# Mutating a minibinder against a Triparma leucine-rich repeat protein

The most distinctive residue of this site was a loop tryptophan, with charged side chains around it and a pair of helical phenylalanines near the end of the same chain. That chain, the target, was a BspA family leucine-rich repeat surface protein from Triparma, possibly just one domain of it. Nothing here was measured: every structure and every effect on binding was predicted.

Target sequence: MLASWCEERCWQAGVRRDAEAARETYGPISIWNTSEATNMKRLFCGHSDCDGYEAAEDFNEDTSRWDVSNVTTMAYMFNYACAFNGDLSSWNVSNVTTMKTMFCEAFAFNGNLSSWDVSNVTDMSWMFGRAEAFNGDLSSWDVSNVTTMEMFCEAKAFDKDTIKNWELKGKDTVGMFEASDAFFY

Starting binder, 88 residues: MKLEAIKLKDKNGNTVYVSKRDGQVYASVSKDPDAPVPDFDGGDVSPATVEKKPDDTVVITIEGYDEPIEVSYDEFKDAAWEYAMSQQ

The binder faced the target with a helix, several strands and its terminal loops. At each step a script mutated the incumbent, meaning the best design so far, and the variant was compared with it.

## 1. A to L at position 84

A84, in the binder's helix, touched the target's W126. Changing A to L at position 84 was expected to improve binding, and this variant became the incumbent.

L84 kept W126 and also reached the target's A179 and F183. The longer, nonpolar side chain probably filled space that a methyl group could not, connecting the tryptophan to the target's helical patch.

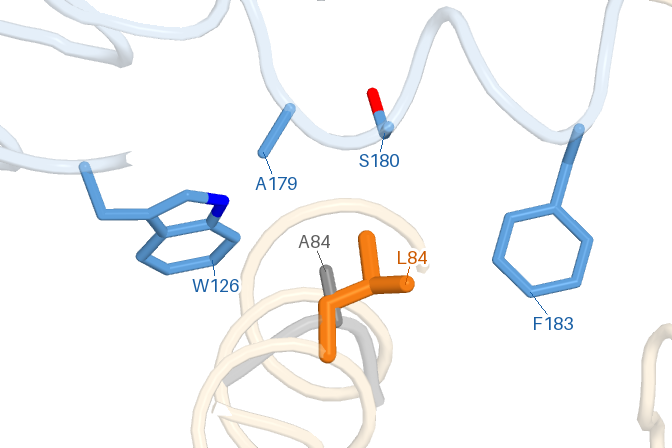
A to L at position 84 beside W126, A179, S180 and F183, with the old side chain gray, the new one orange and target residues blue. Only one of the repeated predictions is pictured each time, with dashes for its possible hydrogen bonds; only those that persist from model to model count as bonds in the text.

## 2. V to A at position 25 and Y to Q at position 73

The binder's V25, on a strand, only grazed the target's F183, while its helical Y73 lay against F184. Together, V to A at position 25 and Y to Q at position 73 weakened predicted binding, so the incumbent stayed.

Neither new residue held a steady target contact, and the binder's V18 lost F183. New salt bridges, from binder K52 to target D181 and binder K77 to target E178, did not compensate. Thinner nonpolar cover around the phenylalanines was the likely cost, though neither mutation could be blamed alone.

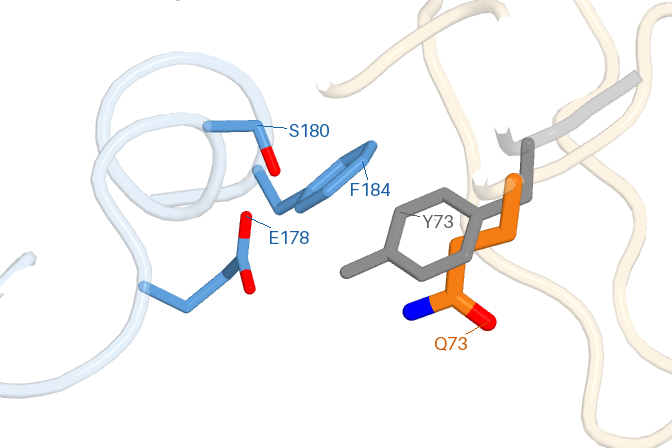
Y to Q at position 73, with the target's E178, S180 and F184.

## 3. Q to R at position 88

Q88, the binder's C-terminal residue, rested on the target's W126, hydrogen-bonded to K100 and made a backbone hydrogen bond to Y76. This loop mutation, Q to R at position 88, weakened modelled binding to the target and was dropped.

R88 kept the Y76 and W126 contacts and added a salt bridge to the target's E150, but the K100 bond was gone. Glutamine's side chain can accept a hydrogen bond from lysine, whereas arginine's cannot and brings a like charge, which may explain the loss.

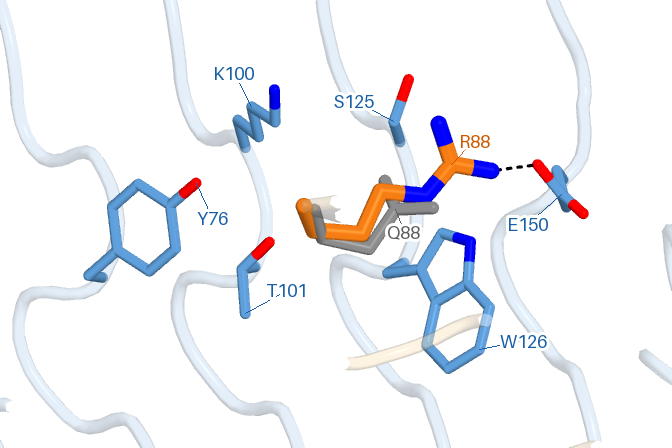
Q to R at position 88, with the target's Y76, K100, W126 and E150.

## 4. M to R at position 85

The binder's helical M85 sat against the target's C104 and W126. Given M to R at position 85, the model expected essentially unaltered binding, and methionine stayed.

R85 lost C104, but touched the target's H47 and W126, hydrogen-bonded to N79 and formed a salt bridge with E105. Those polar gains may simply have balanced the cost of pulling a charged group out of water.

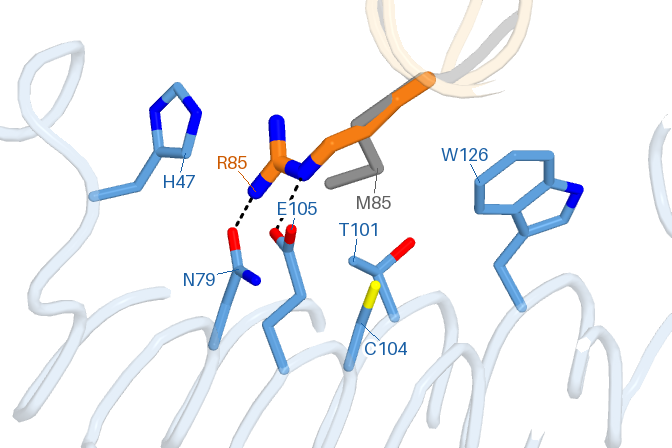
M to R at position 85, with the target's H47, N79, C104, E105 and W126.

## 5. M to N at position 1 and Y to F at position 73

The binder's N-terminal M1 brushed the target's D49, and its Y73 lay against F184. For predicted binding, M to N at position 1 with Y to F at position 73 was beneficial, and both were carried forward.

N1 still only brushed D49. F73 kept F184 and picked up the target's E178, which the binder's K77 stopped touching. A ring without the hydroxyl might have suited this largely nonpolar patch better, but the two mutations were never tested apart.

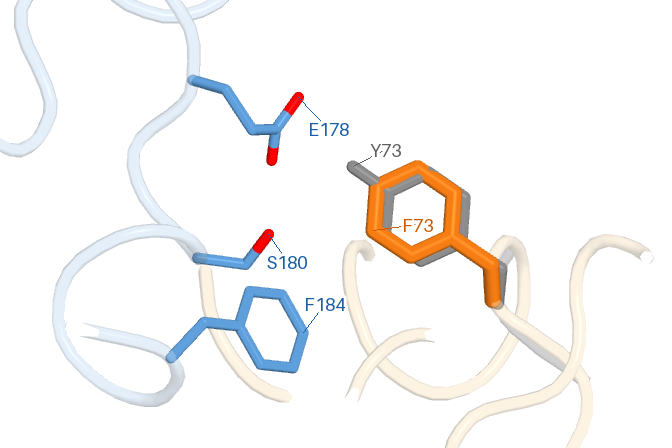
Y to F at position 73, with the target's E178, S180 and F184.

## 6. I to R at position 6 and F to L at position 73

The binder's I6, on its first strand, contacted the target's F183, and its F73 contacted E178 and F184. The pair I to R at position 6 and F to L at position 73 was expected to weaken binding severely, and was discarded.

The variant could not be placed reliably on the target, so there were no new contacts to read. A charge beside F183, the loss of a ring beside F184, or both could have been responsible.

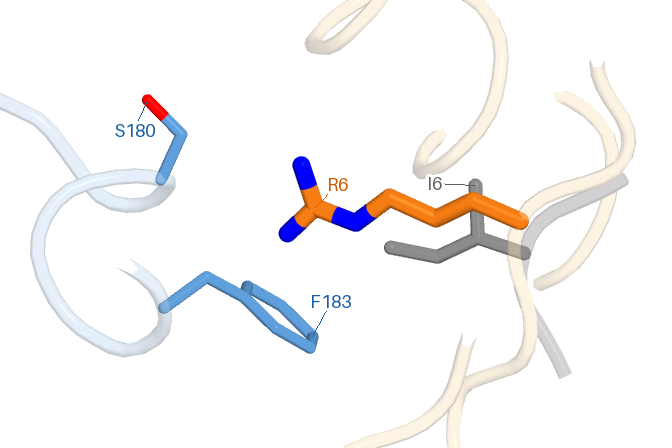
I to R at position 6, with the variant laid onto the earlier design's pose near the target's S180 and F183.

## 7. W to F at position 81

W81, in the binder's helix, spread across the target's C104, E105, W126, G129, R130, C153, E154 and A179. Changing W to F at position 81 improved computed binding and gave a new incumbent.

F81 had a smaller footprint, confined to W126, R130, C153 and E154. The binder's E82 replaced its D78 as the salt-bridge partner of target R130, its N1 hydrogen-bonded to D49, and its K77 regained E178. Perhaps the smaller ring let the helix settle more comfortably; touching more residues had evidently not meant fitting better.

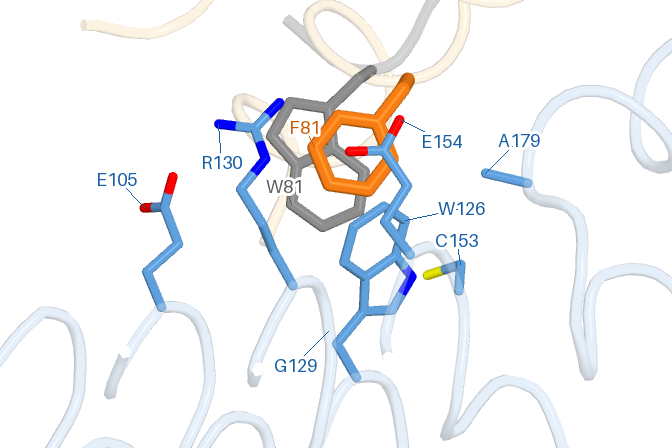
W to F at position 81, with the target's E105, W126, R130, C153 and E154.

## 8. Q to G at position 88

The binder's Q88 still engaged the target's Y76, K100 and W126. At this chain end, Q to G at position 88 greatly weakened predicted binding to the target, and glutamine was retained.

G88 made only glancing contact with Y76 and K100, and none with W126. The binder's F81 traded target E154 for C104, its M85 lost E105, and its D78 regained the R130 salt bridge. With no side chain and a more flexible backbone, glycine probably left the end of the binder unanchored.

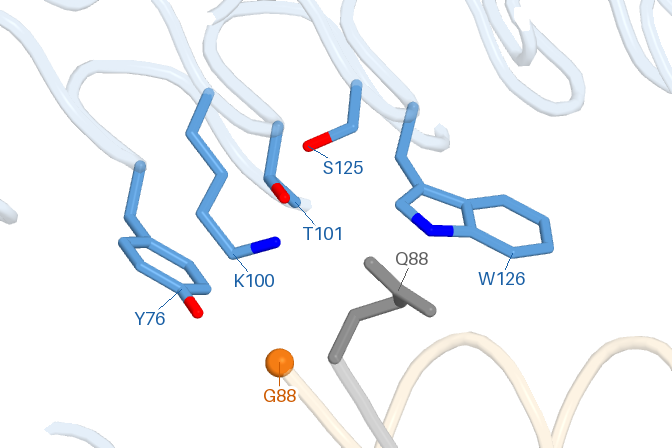
Q to G at position 88, with the target's Y76, K100 and W126.

## 9. M to R at position 85

In the current incumbent, M85 touched the target's C104, E105 and W126. Given M to R at position 85 in this background, the model again expected about the same binding, so nothing was carried forward.

R85 preserved those contacts while adding a hydrogen bond to target N79 and a salt bridge with E105. The position seemed to accept either long side chain, with no net reward for the polar extras.

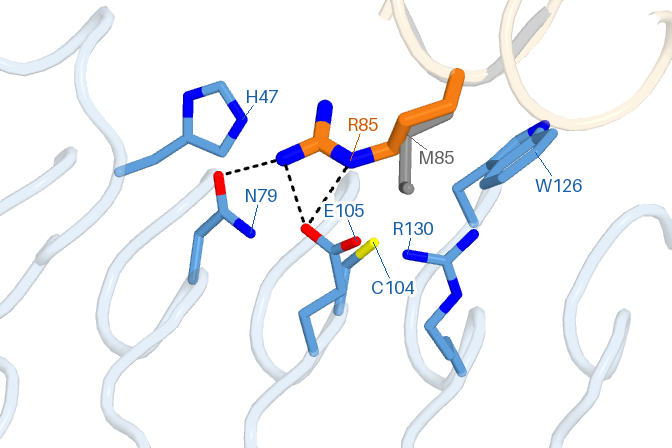
M to R at position 85, with the target's N79, C104, E105 and W126.

## 10. N to R at position 1 and I to M at position 6

The binder's N1 touched and hydrogen-bonded to the target's D49, and its I6 lay against F183. For modelled binding, N to R at position 1 plus I to M at position 6 was beneficial, and the double mutant became the incumbent.

R1 formed a salt bridge with D49 and leaned on the target's H47, while M6 maintained the F183 contact. Charge pairing was a plausible source of the gain, but so was a better fit of flexible methionine against the ring, and no variant separated them.

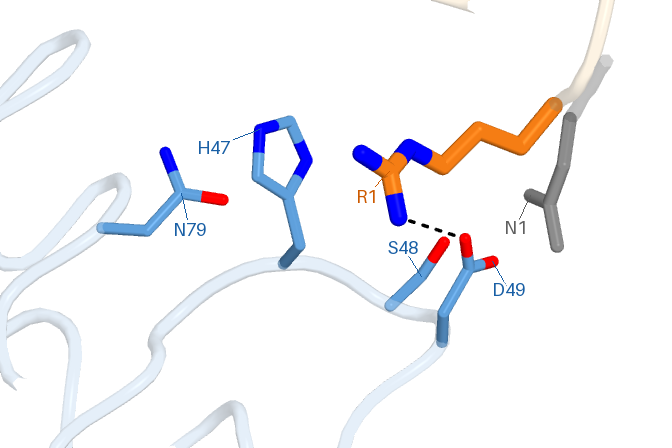
N to R at position 1, with the target's H47, S48, D49 and N79.

## 11. L to R at position 84

The binder's L84 spanned the target's W126, A179 and F183. Changing L to R at position 84 was expected to leave binding roughly as it was, and leucine stayed.

R84 kept the same neighbors and added a salt bridge to target E150. Its aliphatic stem probably stood in for leucine, which, together with step 1, suggested that reach mattered most here.

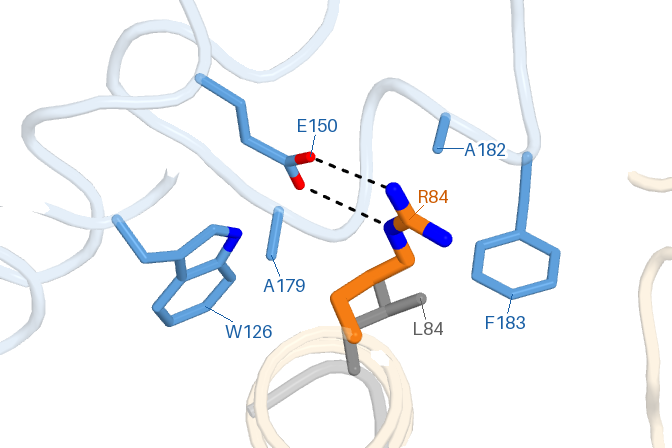
L to R at position 84, with the target's W126, E150, A179 and F183.

## 12. V to D at position 58

V58, on a binder strand, contacted the target's F184. Changing V to D at position 58 weakened computed binding, and the mutation was not kept.

D58 remained against F184, and the salt bridges from step 2, K52 to target D181 and K77 to target E178, reappeared. A carboxylate against a nonpolar ring likely paid a desolvation penalty, and aspartate also suits strands less well than valine.

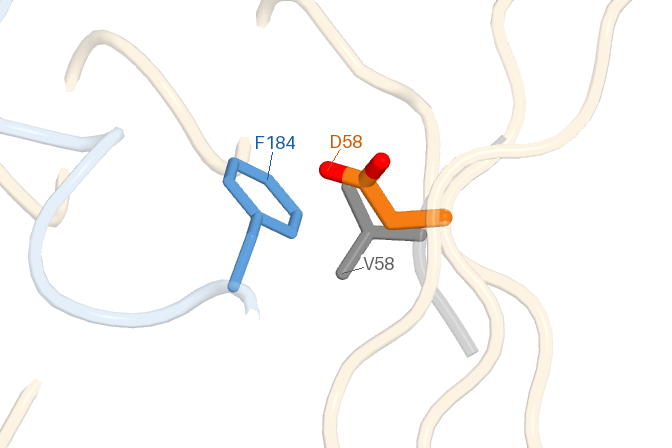
V to D at position 58, beside the target's F184.

## 13. K to N at position 20

The binder's K20 lay along the target's F183 and hydrogen-bonded to the backbone of A182. This strand mutation, K to N at position 20, weakened predicted binding to the target, so lysine stayed.

N20 retained both interactions, so the contacts did not explain the result. Lysine's long stem or its positive charge may have contributed something asparagine could not.

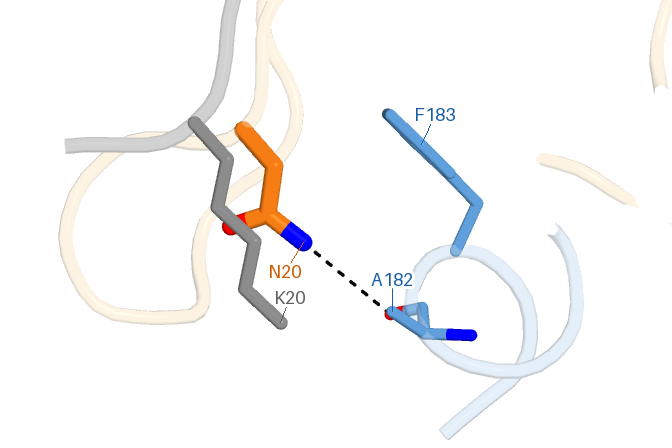
K to N at position 20, with the target's A182 and F183.

## 14. Q to R at position 88

The binder's Q88 continued to hydrogen-bond to the target's Y76 and K100 and to rest on W126. Given Q to R at position 88 in this incumbent, the model expected diminished binding, and the variant was set aside.

R88 kept Y76 and W126 and touched target T101, while the binder's R1 gained a backbone hydrogen bond to D49. The K100 bond was missing, as in both earlier variants at this position, which strengthened the inference that it mattered.

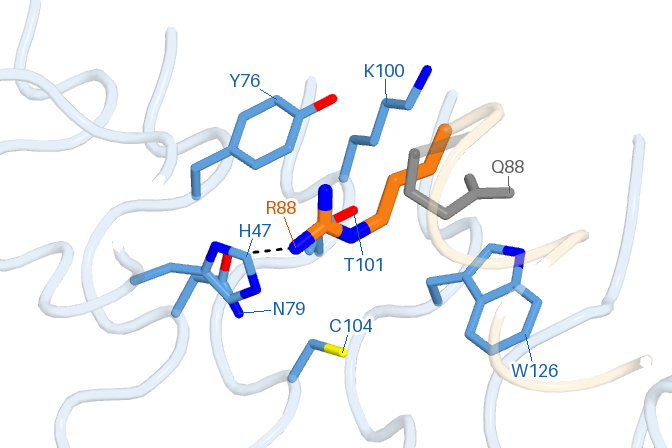
Q to R at position 88, with the target's Y76, K100, T101 and W126.

## 15. K to V at position 20

The binder's K20 still contacted the target's F183 and the backbone of A182. For predicted binding, V at position 20 in place of K was detrimental, and the incumbent stood.

V20 touched F183 but lost the hydrogen bond. Since asparagine had kept that bond and also fared worse, the more consistent explanation was that both replacements lacked lysine's length and charge.

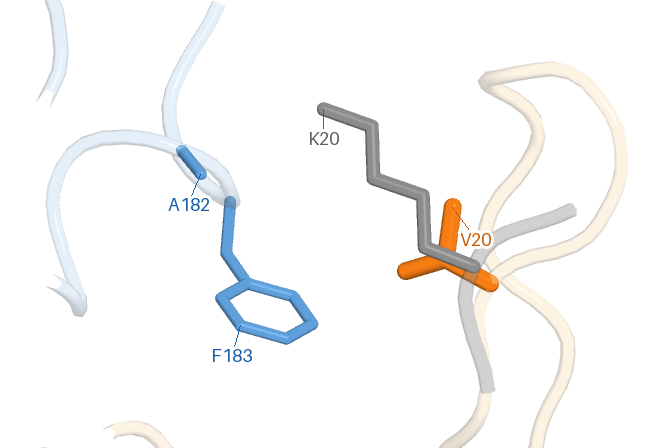
K to V at position 20, with the target's A182 and F183.

## The best design and what the target wanted

The best design came from step 10 and carried R1, M6, F73, F81 and L84. It was predicted to bind far better than the start, with a confidently modelled interface.

Final sequence: RKLEAMKLKDKNGNTVYVSKRDGQVYASVSKDPDAPVPDFDGGDVSPATVEKKPDDTVVITIEGYDEPIEVSFDEFKDAAFEYLMSQQ

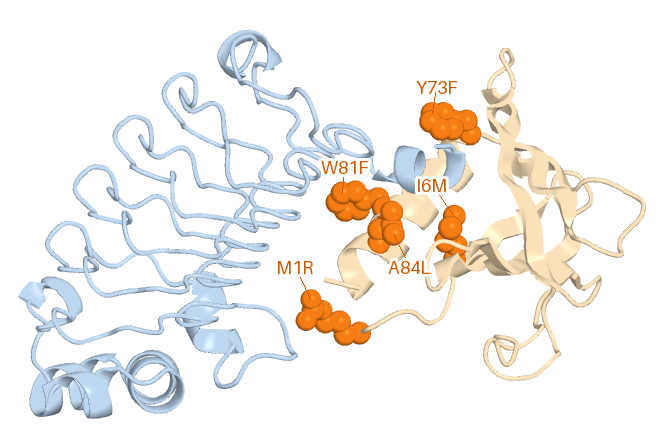
The whole final complex, with the target pale blue, the binder pale orange and the side chains that differ from the start as orange spheres.

The predictions favored mostly nonpolar cover for the target's F183 and F184. Binder M6, V25, F76, A80 and Y83 met F183, while V50, V58, F73, F76 and K52 met F184. Position 20 did best as lysine, reaching across F183 to the A182 backbone.

Around the target's W126, they favored phenylalanine over tryptophan at binder position 81, a long side chain at 84, and glutamine at 88 to pair with target K100. Arginine was tolerated at 84 and 85 without benefit. Binder R1 and E82 paired with target D49 and R130, though neither was tested alone.

The predictions argued against aspartate at 58, asparagine or valine at 20, and arginine or especially glycine at 88. Paired mutations that stripped nonpolar or aromatic cover from the phenylalanines also fared poorly. Extra salt bridges repeatedly failed to make up for a lost hydrogen bond or poorer packing.